A tryptophan on one of the target's helices is the landmark of this site on a bacterial 2-dehydro-3-deoxygluconokinase. Beside it run a β-strand and, on the far side, another hydrophobic helical surface. All structures and binding effects here were computational predictions, with no experimental measurements behind them.

Target sequence: MEAIAAARAANVTVSIDLNYRAKLWSTEEAYRWMHQFVQQAQVLITTEEDANKVLRIAETDYALVARRLAETYPNLQVVAITLRENPLVWLNKWTAIAYASGKLYQTRTYEVEIVDRLGAGDAFAAGLIHGLLENDVQKGLDWGVAISALKHSIPGDFAWVTATEVEGLLSSPQLRISR

Starting 63-residue minibinder: FSISIFDNFLSVKIPGDDFTDEDFEKAFNIFLEVRDMFRSGSLDIEEVREEAKPFLEISIFSF

Computed backbone of the complex, before any changes:
Amino acid sequence: MEAIAAARAANVTVSIDLNYRAKLWSTEEAYRWMHQFVQQAQVLITTEEDANKVLRIAETDYALVARRLAETYPNLQVVAITLRENPLVWLNKWTAIAYASGKLYQTRTYEVEIVDRLGAGDAFAAGLIHGLLENDVQKGLDWGVAISALKHSIPGDFAWVTATEVEGLLSSPQLRISR
Amino acid sequence: FSISIFDNFLSVKIPGDDFTDEDFEKAFNIFLEVRDMFRSGSLDIEEVREEAKPFLEISIFSF
Repeated sequence: MEAIAAARAANVTVSIDLNYRAKLWSTEEAYRWMHQFVQQAQVLITTEEDANKVLRIAETDYALVARRLAETYPNLQVVAITLRENPLVWLNKWTAIAYASGKLYQTRTYEVEIVDRLGAGDAFAAGLIHGLLENDVQKGLDWGVAISALKHSIPGDFAWVTATEVEGLLSSPQLRISR
Repeated sequence: FSISIFDNFLSVKIPGDDFTDEDFEKAFNIFLEVRDMFRSGSLDIEEVREEAKPFLEISIFSF
């Protein structure tokens, strides 16, 4: 069985997004299967906490987490770590990093007043993939964070954020989103 | 669990709750089958959705 080799030959890109819930994922089986999932992927989207708890990565520095993931899983072409800080109950700082081909990518940090968290993780993946389809990691990271930041400020699903809104945000010096 | 399709990308999301140890193995096998059908051009979205619901949510997106 060479499903890994077949996937590499077929020009199909697999992205996986971790979403850990400790109570349901504390077993050896969860690690074993998620380890296998990641081995089938070219793109990994996670957080420092999820990489630690699901994939047993013992680093706490976000750049080191991303590098360790890429070293542990050489099949990965892009590792993205999303970052959220809550300096105030109603305020979030959103950004992300990406690690690809030995290079660390960074993007803008947005301050977001949270209206709705539904679909924000999917929004990041969609924006990242948009840039990766153009072979542009920096664009993917920029779009992923921007779309995710916009989604937090808008009730409903990702479909409520348009490309025009994203391009407007990316071209603006505005870093606070409160609508 | 969900699979979202963006052009030639398969994006897999594993839920944090309501997912047991047996669910991981089932999801992995379904993912492999979907990936292989997608690669070969034989993936029938509606057939997969009907057979695997509600366990798998599968969607197509375009930019």

The binder paired its second strand with the target's strand and laid its first helix against that tryptophan, Trp33. Each design mutated the parent, meaning the best binder so far.

## Design 1

For Phe9 to Trp with Phe24 to Asp, predicted affinity was severely compromised. Binder Phe9 had packed against target Thr13, Ile129, Leu132 and Leu133, and binder Phe24 against target Trp25, Ala30, Trp33 and Met34. The variant could not be placed reliably. Extra bulk at 9 or a charge among the hydrophobic neighbors of 24 could have been responsible.

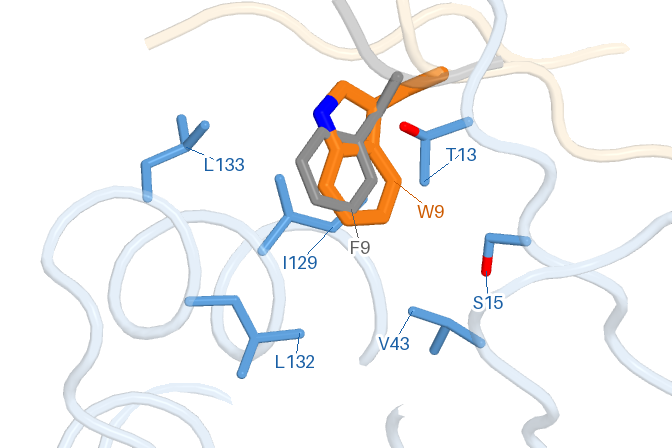
Phe9 to Trp near target Ile129, Leu132 and Leu133, with the old side chain gray, the new one orange and target residues blue. Throughout, dashed lines are the polar contacts of just the one model drawn; the text goes by what most predictions agree on, which may be fewer bonds.

## Design 2

Calculations indicated that Phe19 to Trp with Arg39 to Tyr was roughly neutral toward complex formation. Binder loop residue 19 only grazed the target in either form. Tyr39 gave up the arginine's packing on target Val12 and brushed target Ala10 and Asn11, suggesting that this contact was dispensable. The parent stayed.

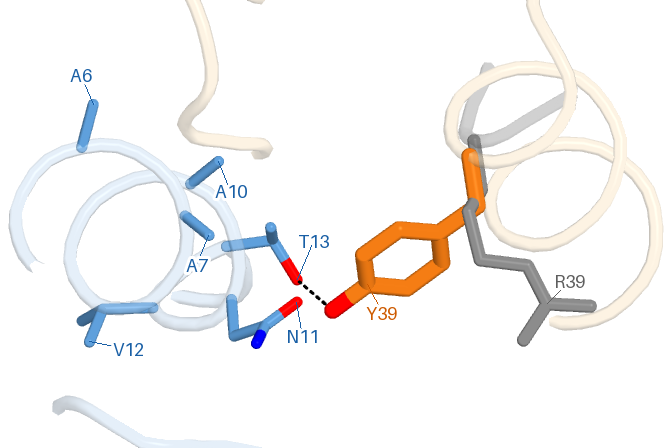
Arg39 to Tyr near target Ala10, Asn11 and Val12.

## Design 3

The Asp7 to Gln, Arg35 to Asn variant looked like a far worse binder in the predictions. Binder Asp7 had rested on target Leu133, while Arg35 packed on target Val14 and hydrogen-bonded to target Gln40. No dependable pose emerged. Asparagine may have been too short to do both of the arginine's jobs.

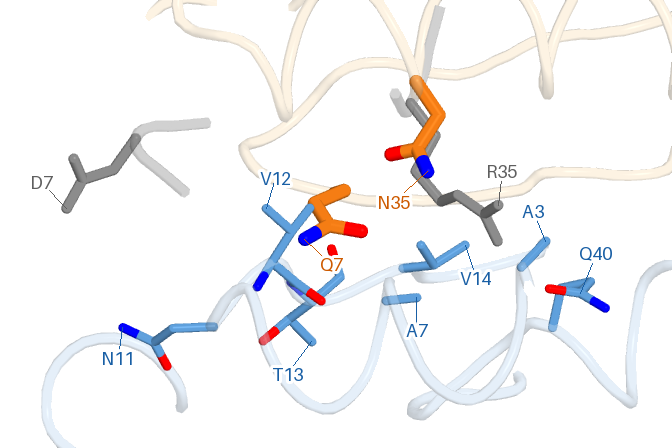
Arg35 to Asn and Asp7 to Gln, overlaid on the parent's pose, with target Val14 and Gln40.

## Design 4

The takeaway for Val12 to Glu with Arg39 to Tyr was that predicted binding deteriorated sharply. Binder Val12 had made backbone hydrogen bonds with target Ser15 and Asp17, and the variant found no convincing placement. Since Tyr39 was tolerated in design 2, suspicion fell on glutamate, which favors strands less than valine does.

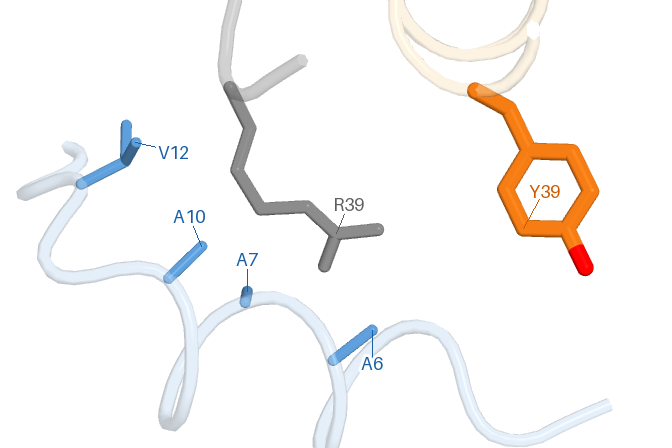
Arg39 to Tyr, overlaid on the parent's pose, near target Ala10 and Val12.

## Design 5

With Phe19 to Asn and Phe28 to Tyr, the binder was expected to bind much less strongly. Binder Tyr28 kept the phenylalanine's contacts with target Trp33, Gln36, Phe37 and Gln40, and residue 19 remained peripheral. Binder Leu10 lost its packing on target Val12, but the contacts did not explain so large a drop.

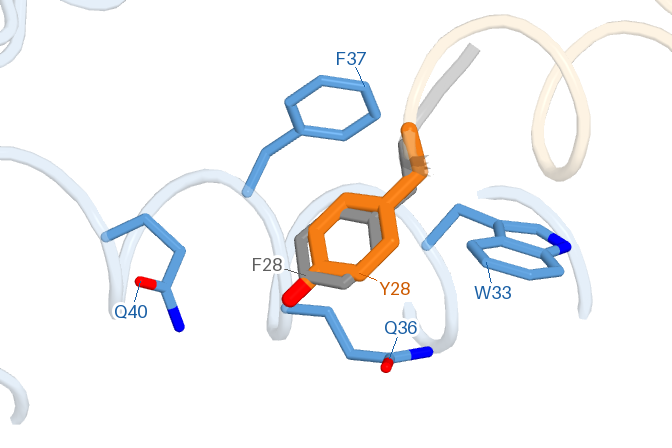
Phe28 to Tyr among target Trp33, Gln36, Phe37 and Gln40.

## Design 6

Predicted affinity fell steeply for Asp17 to Gln with Phe24 to Arg. Binder Asp17 had only skimmed target Arg21 and Leu24, whereas Phe24 was well packed. Again there was no reliable pose. Together with design 1, this suggested that the surface around target Trp33 and Met34 suited neither charge.

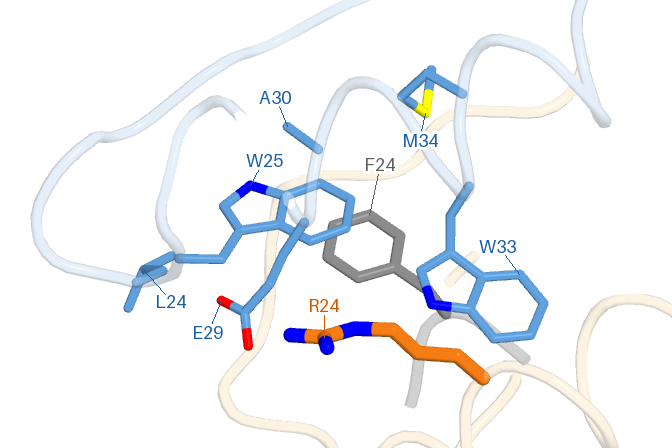
Phe24 to Arg near target Trp25, Ala30, Trp33 and Met34.

## Design 7

Calculations indicated that Ala27 to Met with Ile45 to Val favored complex formation, and this became the parent. Binder residue 27 still only grazed target Phe37, and residue 45, in the second helix, had no lasting target contact. The effect was perhaps indirect, as binder Ile14 gained a backbone hydrogen bond with target Asp17. Binder Asp21 also engaged target Arg32 and Trp33, though it had done so in designs 2 and 5 without an overall gain.

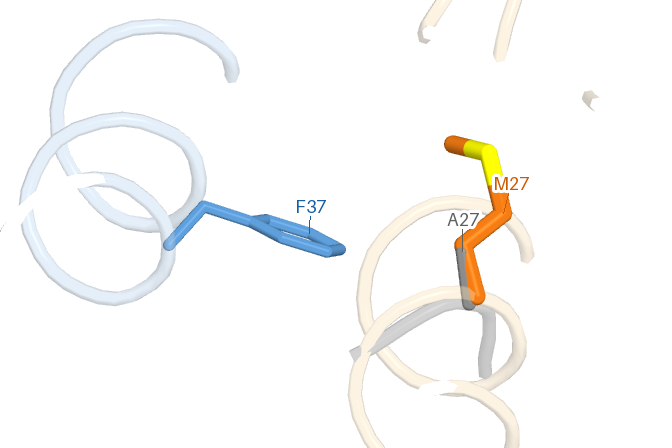
Ala27 to Met beside target Phe37.

## Design 8

The Pro15 to Asp, Asp21 to Pro variant looked like a better binder by prediction and replaced the parent. At the end of the binder's second strand, Asp15 turned a marginal contact into a hydrogen bond with target Asn19 and a salt bridge with target Arg21. Binder Gly16 gained a backbone bond to that arginine. Pro21 traded the bonds to target Arg32 and Trp33 for packing on target Glu29. Proline disrupts strand pairing but suits the start of a helix, so either mutation might have helped.

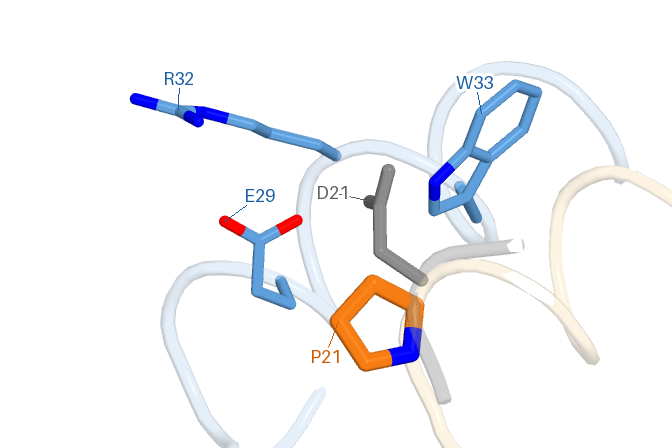
Asp21 to Pro near target Glu29, Arg32 and Trp33.

## Design 9

For Asp17 to Glu, Phe19 to Tyr and Phe38 to Met, predicted binding improved, and all were carried forward. The longer binder Glu17 kept its packing on target Arg21 and reached target Lys23 for a salt bridge, a plausible source of the gain. Binder Tyr19 and Met38 preserved their predecessors' contacts with target Tyr20 and Val12, respectively. Binder Asn8 added a hydrogen bond to target Thr13, while Asp15 and Gly16 lost theirs to target Asn19.

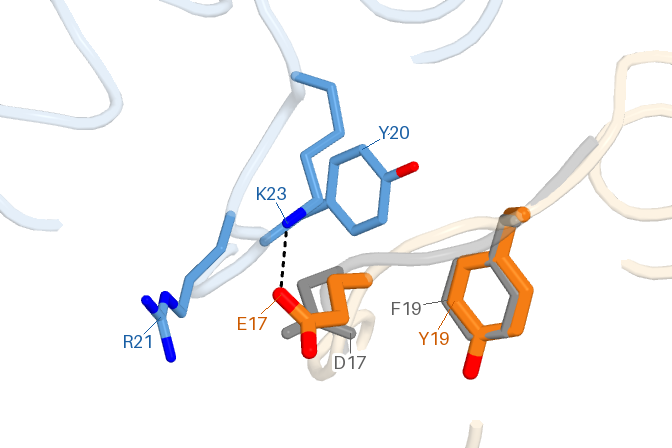
Asp17 to Glu and Phe19 to Tyr with target Tyr20, Arg21 and Lys23.

## Design 10

Given Phe9 to Met and Met38 to Glu, the binder was predicted to bind far more weakly. Binder Met9 retained target Thr13 and Ile129 but lost Leu132 and Leu133, so it probably filled the pocket less well than the ring. Binder Glu38 still touched target Val12, now setting a charge against a nonpolar side chain.

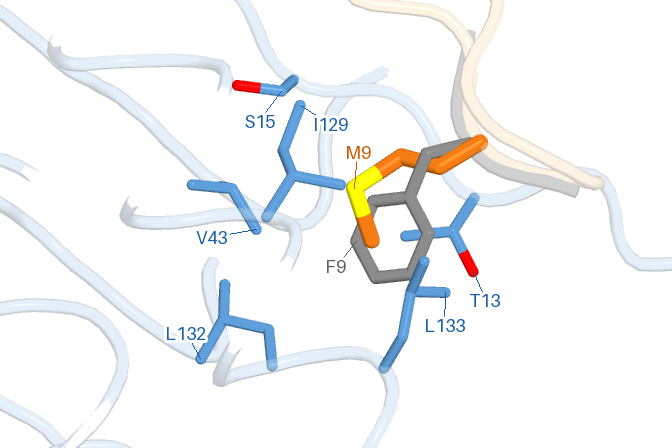
Phe9 to Met near target Thr13, Ile129, Leu132 and Leu133.

## Design 11

Computed affinity was badly compromised by Met27 to Trp, Arg35 to Phe and Phe61 to Leu. Binder Trp27 remained marginal. Phe35 packed on target Val12 and Val14 but could not hydrogen-bond to target Gln40. In the binder's third strand, residue 61 left target Trp160 for Ala126 and Ile147, and binder Phe63 lost target Leu133. The new packing apparently did not make up for these losses.

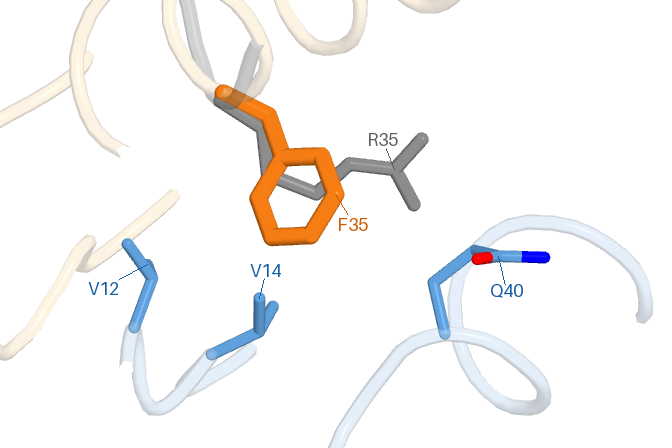
Arg35 to Phe with target Val12, Val14 and Gln40.

## Design 12

Calculations indicated that Phe61 to Leu with Phe63 to Tyr strongly disfavored complex formation. The binder's rings had packed on target Trp160 and on target Ile129, His130 and Leu133, respectively. Neither replacement held a stable contact, suggesting that the binder's tail had lost an anchor.

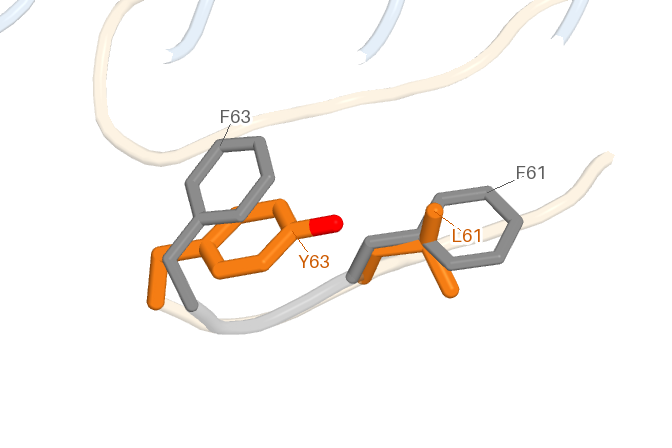
Phe63 to Tyr and Phe61 to Leu, with the parent overlaid on the new pose and no target residue near enough to draw.

## Design 13

The Phe6 to Ser, Asp15 to Met variant was modelled as a much poorer binder. Binder Met15 packed on target Asn19, as the aspartate had. In the binder's first strand, Ser6 lost the ring's contacts with target Ala126 and Ile129, making this small polar residue the likelier cause.

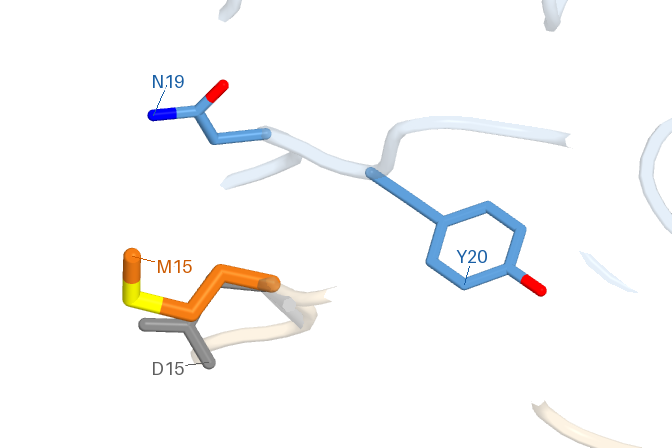
Asp15 to Met near target Asn19 and Tyr20.

## Design 14

The takeaway for Asn8 to Asp, Ile14 to Phe and Phe24 to Tyr was a large predicted loss of binding. Binder Asp8 kept only its backbone bond with target Thr13, losing the link to target Asn11. Phe14 swapped target Leu18 for Ile16, and Tyr24 swapped target Tyr20 and Ala30 for Trp25. Binder Gly16 also lost its bond to target Arg21, so the bulkier residues may have disturbed the strand pairing.

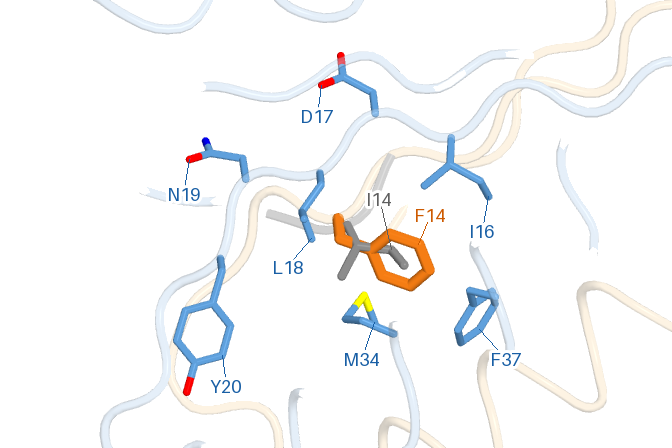
Ile14 to Phe among target Ile16, Leu18, Met34 and Phe37.

## Design 15

With Asp15 to Thr and Met38 to Val, binding was expected to be much weaker. The binder's new residues still packed on target Asn19 and Val12, respectively. Binder Asp7 lost target Leu133, and Asn8 lost a hydrogen bond to target Thr13, but these small shifts left the size of the drop unexplained.

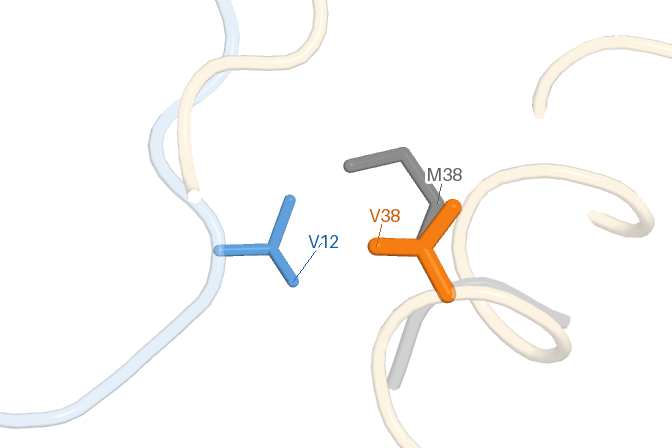
Met38 to Val beside target Val12.

## Design 16

Predicted affinity dropped heavily for Phe9 to Gln, Ser11 to Glu and Phe28 to Asn. Binder Gln9 hydrogen-bonded to target Thr13 but lost target Leu132. Glu11 packed on target Ser15 and Ala125, which serine had only grazed, but brought its charge near target Asp17 and Asp122. Binder Asn28 lost target Gln36 and Gln40. Repulsion and reduced packing probably both contributed.

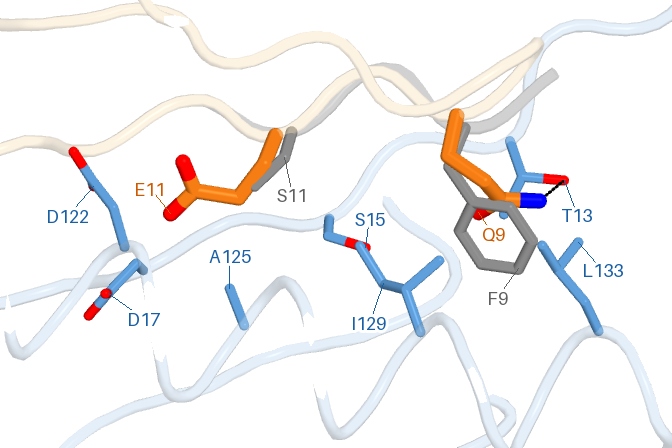
Phe9 to Gln and Ser11 to Glu near target Thr13, Asp17, Asp122 and Ile129.

## What the target wants

Design 9 was the best overall, predicted to bind far better than the starting binder and with a confidently modelled interface.

Final sequence: FSISIFDNFLSVKIDGEDYTPEDFEKMFNIFLEVRDMMRSGSLDVEEVREEAKPFLEISIFSF

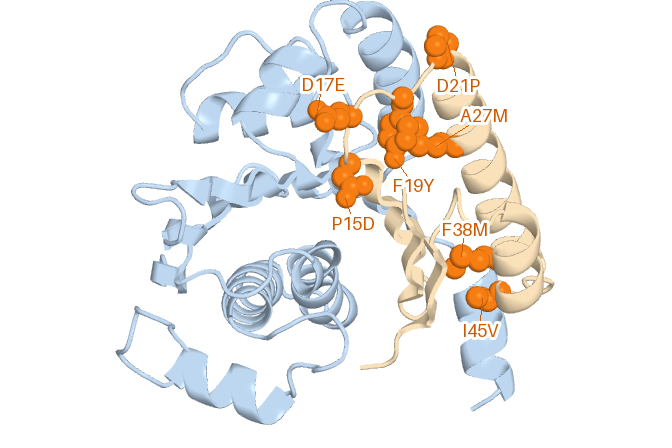
The final complex, with the target pale blue, the binder pale orange and side chains that differ from the start as orange spheres.

The predictions favored a binder strand paired along target Thr13 to Asn19, with Asn8 leading into it and β-branched Val12 and Ile14 within it. Hydrophobic packing flanked this strand. Binder Phe6, Phe9 and Phe63 covered the target helix bearing Ile129 and Leu133, with Phe61 on target Trp160. On the other side, binder Phe24, Phe28 and Phe31 covered the surface around target Trp33 and Phe37.

At the edges, the favored design used a long hydrogen-bond donor, Arg35, for target Gln40, an acidic Glu17 for target Lys23, and a basic Lys13 for target Asp17. It also carried Asp15, Tyr19, Pro21, Met27, Met38 and Val45.

Because mutations came in groups, blame for individual residues remained an inference. Still, the predictions argued against replacing the phenylalanines at binder positions 6, 9, 24, 28, 61 and 63, even with tyrosine where that was tried. They also disfavored charge against the hydrophobic patches and acidic side chains at binder positions 11 and 12.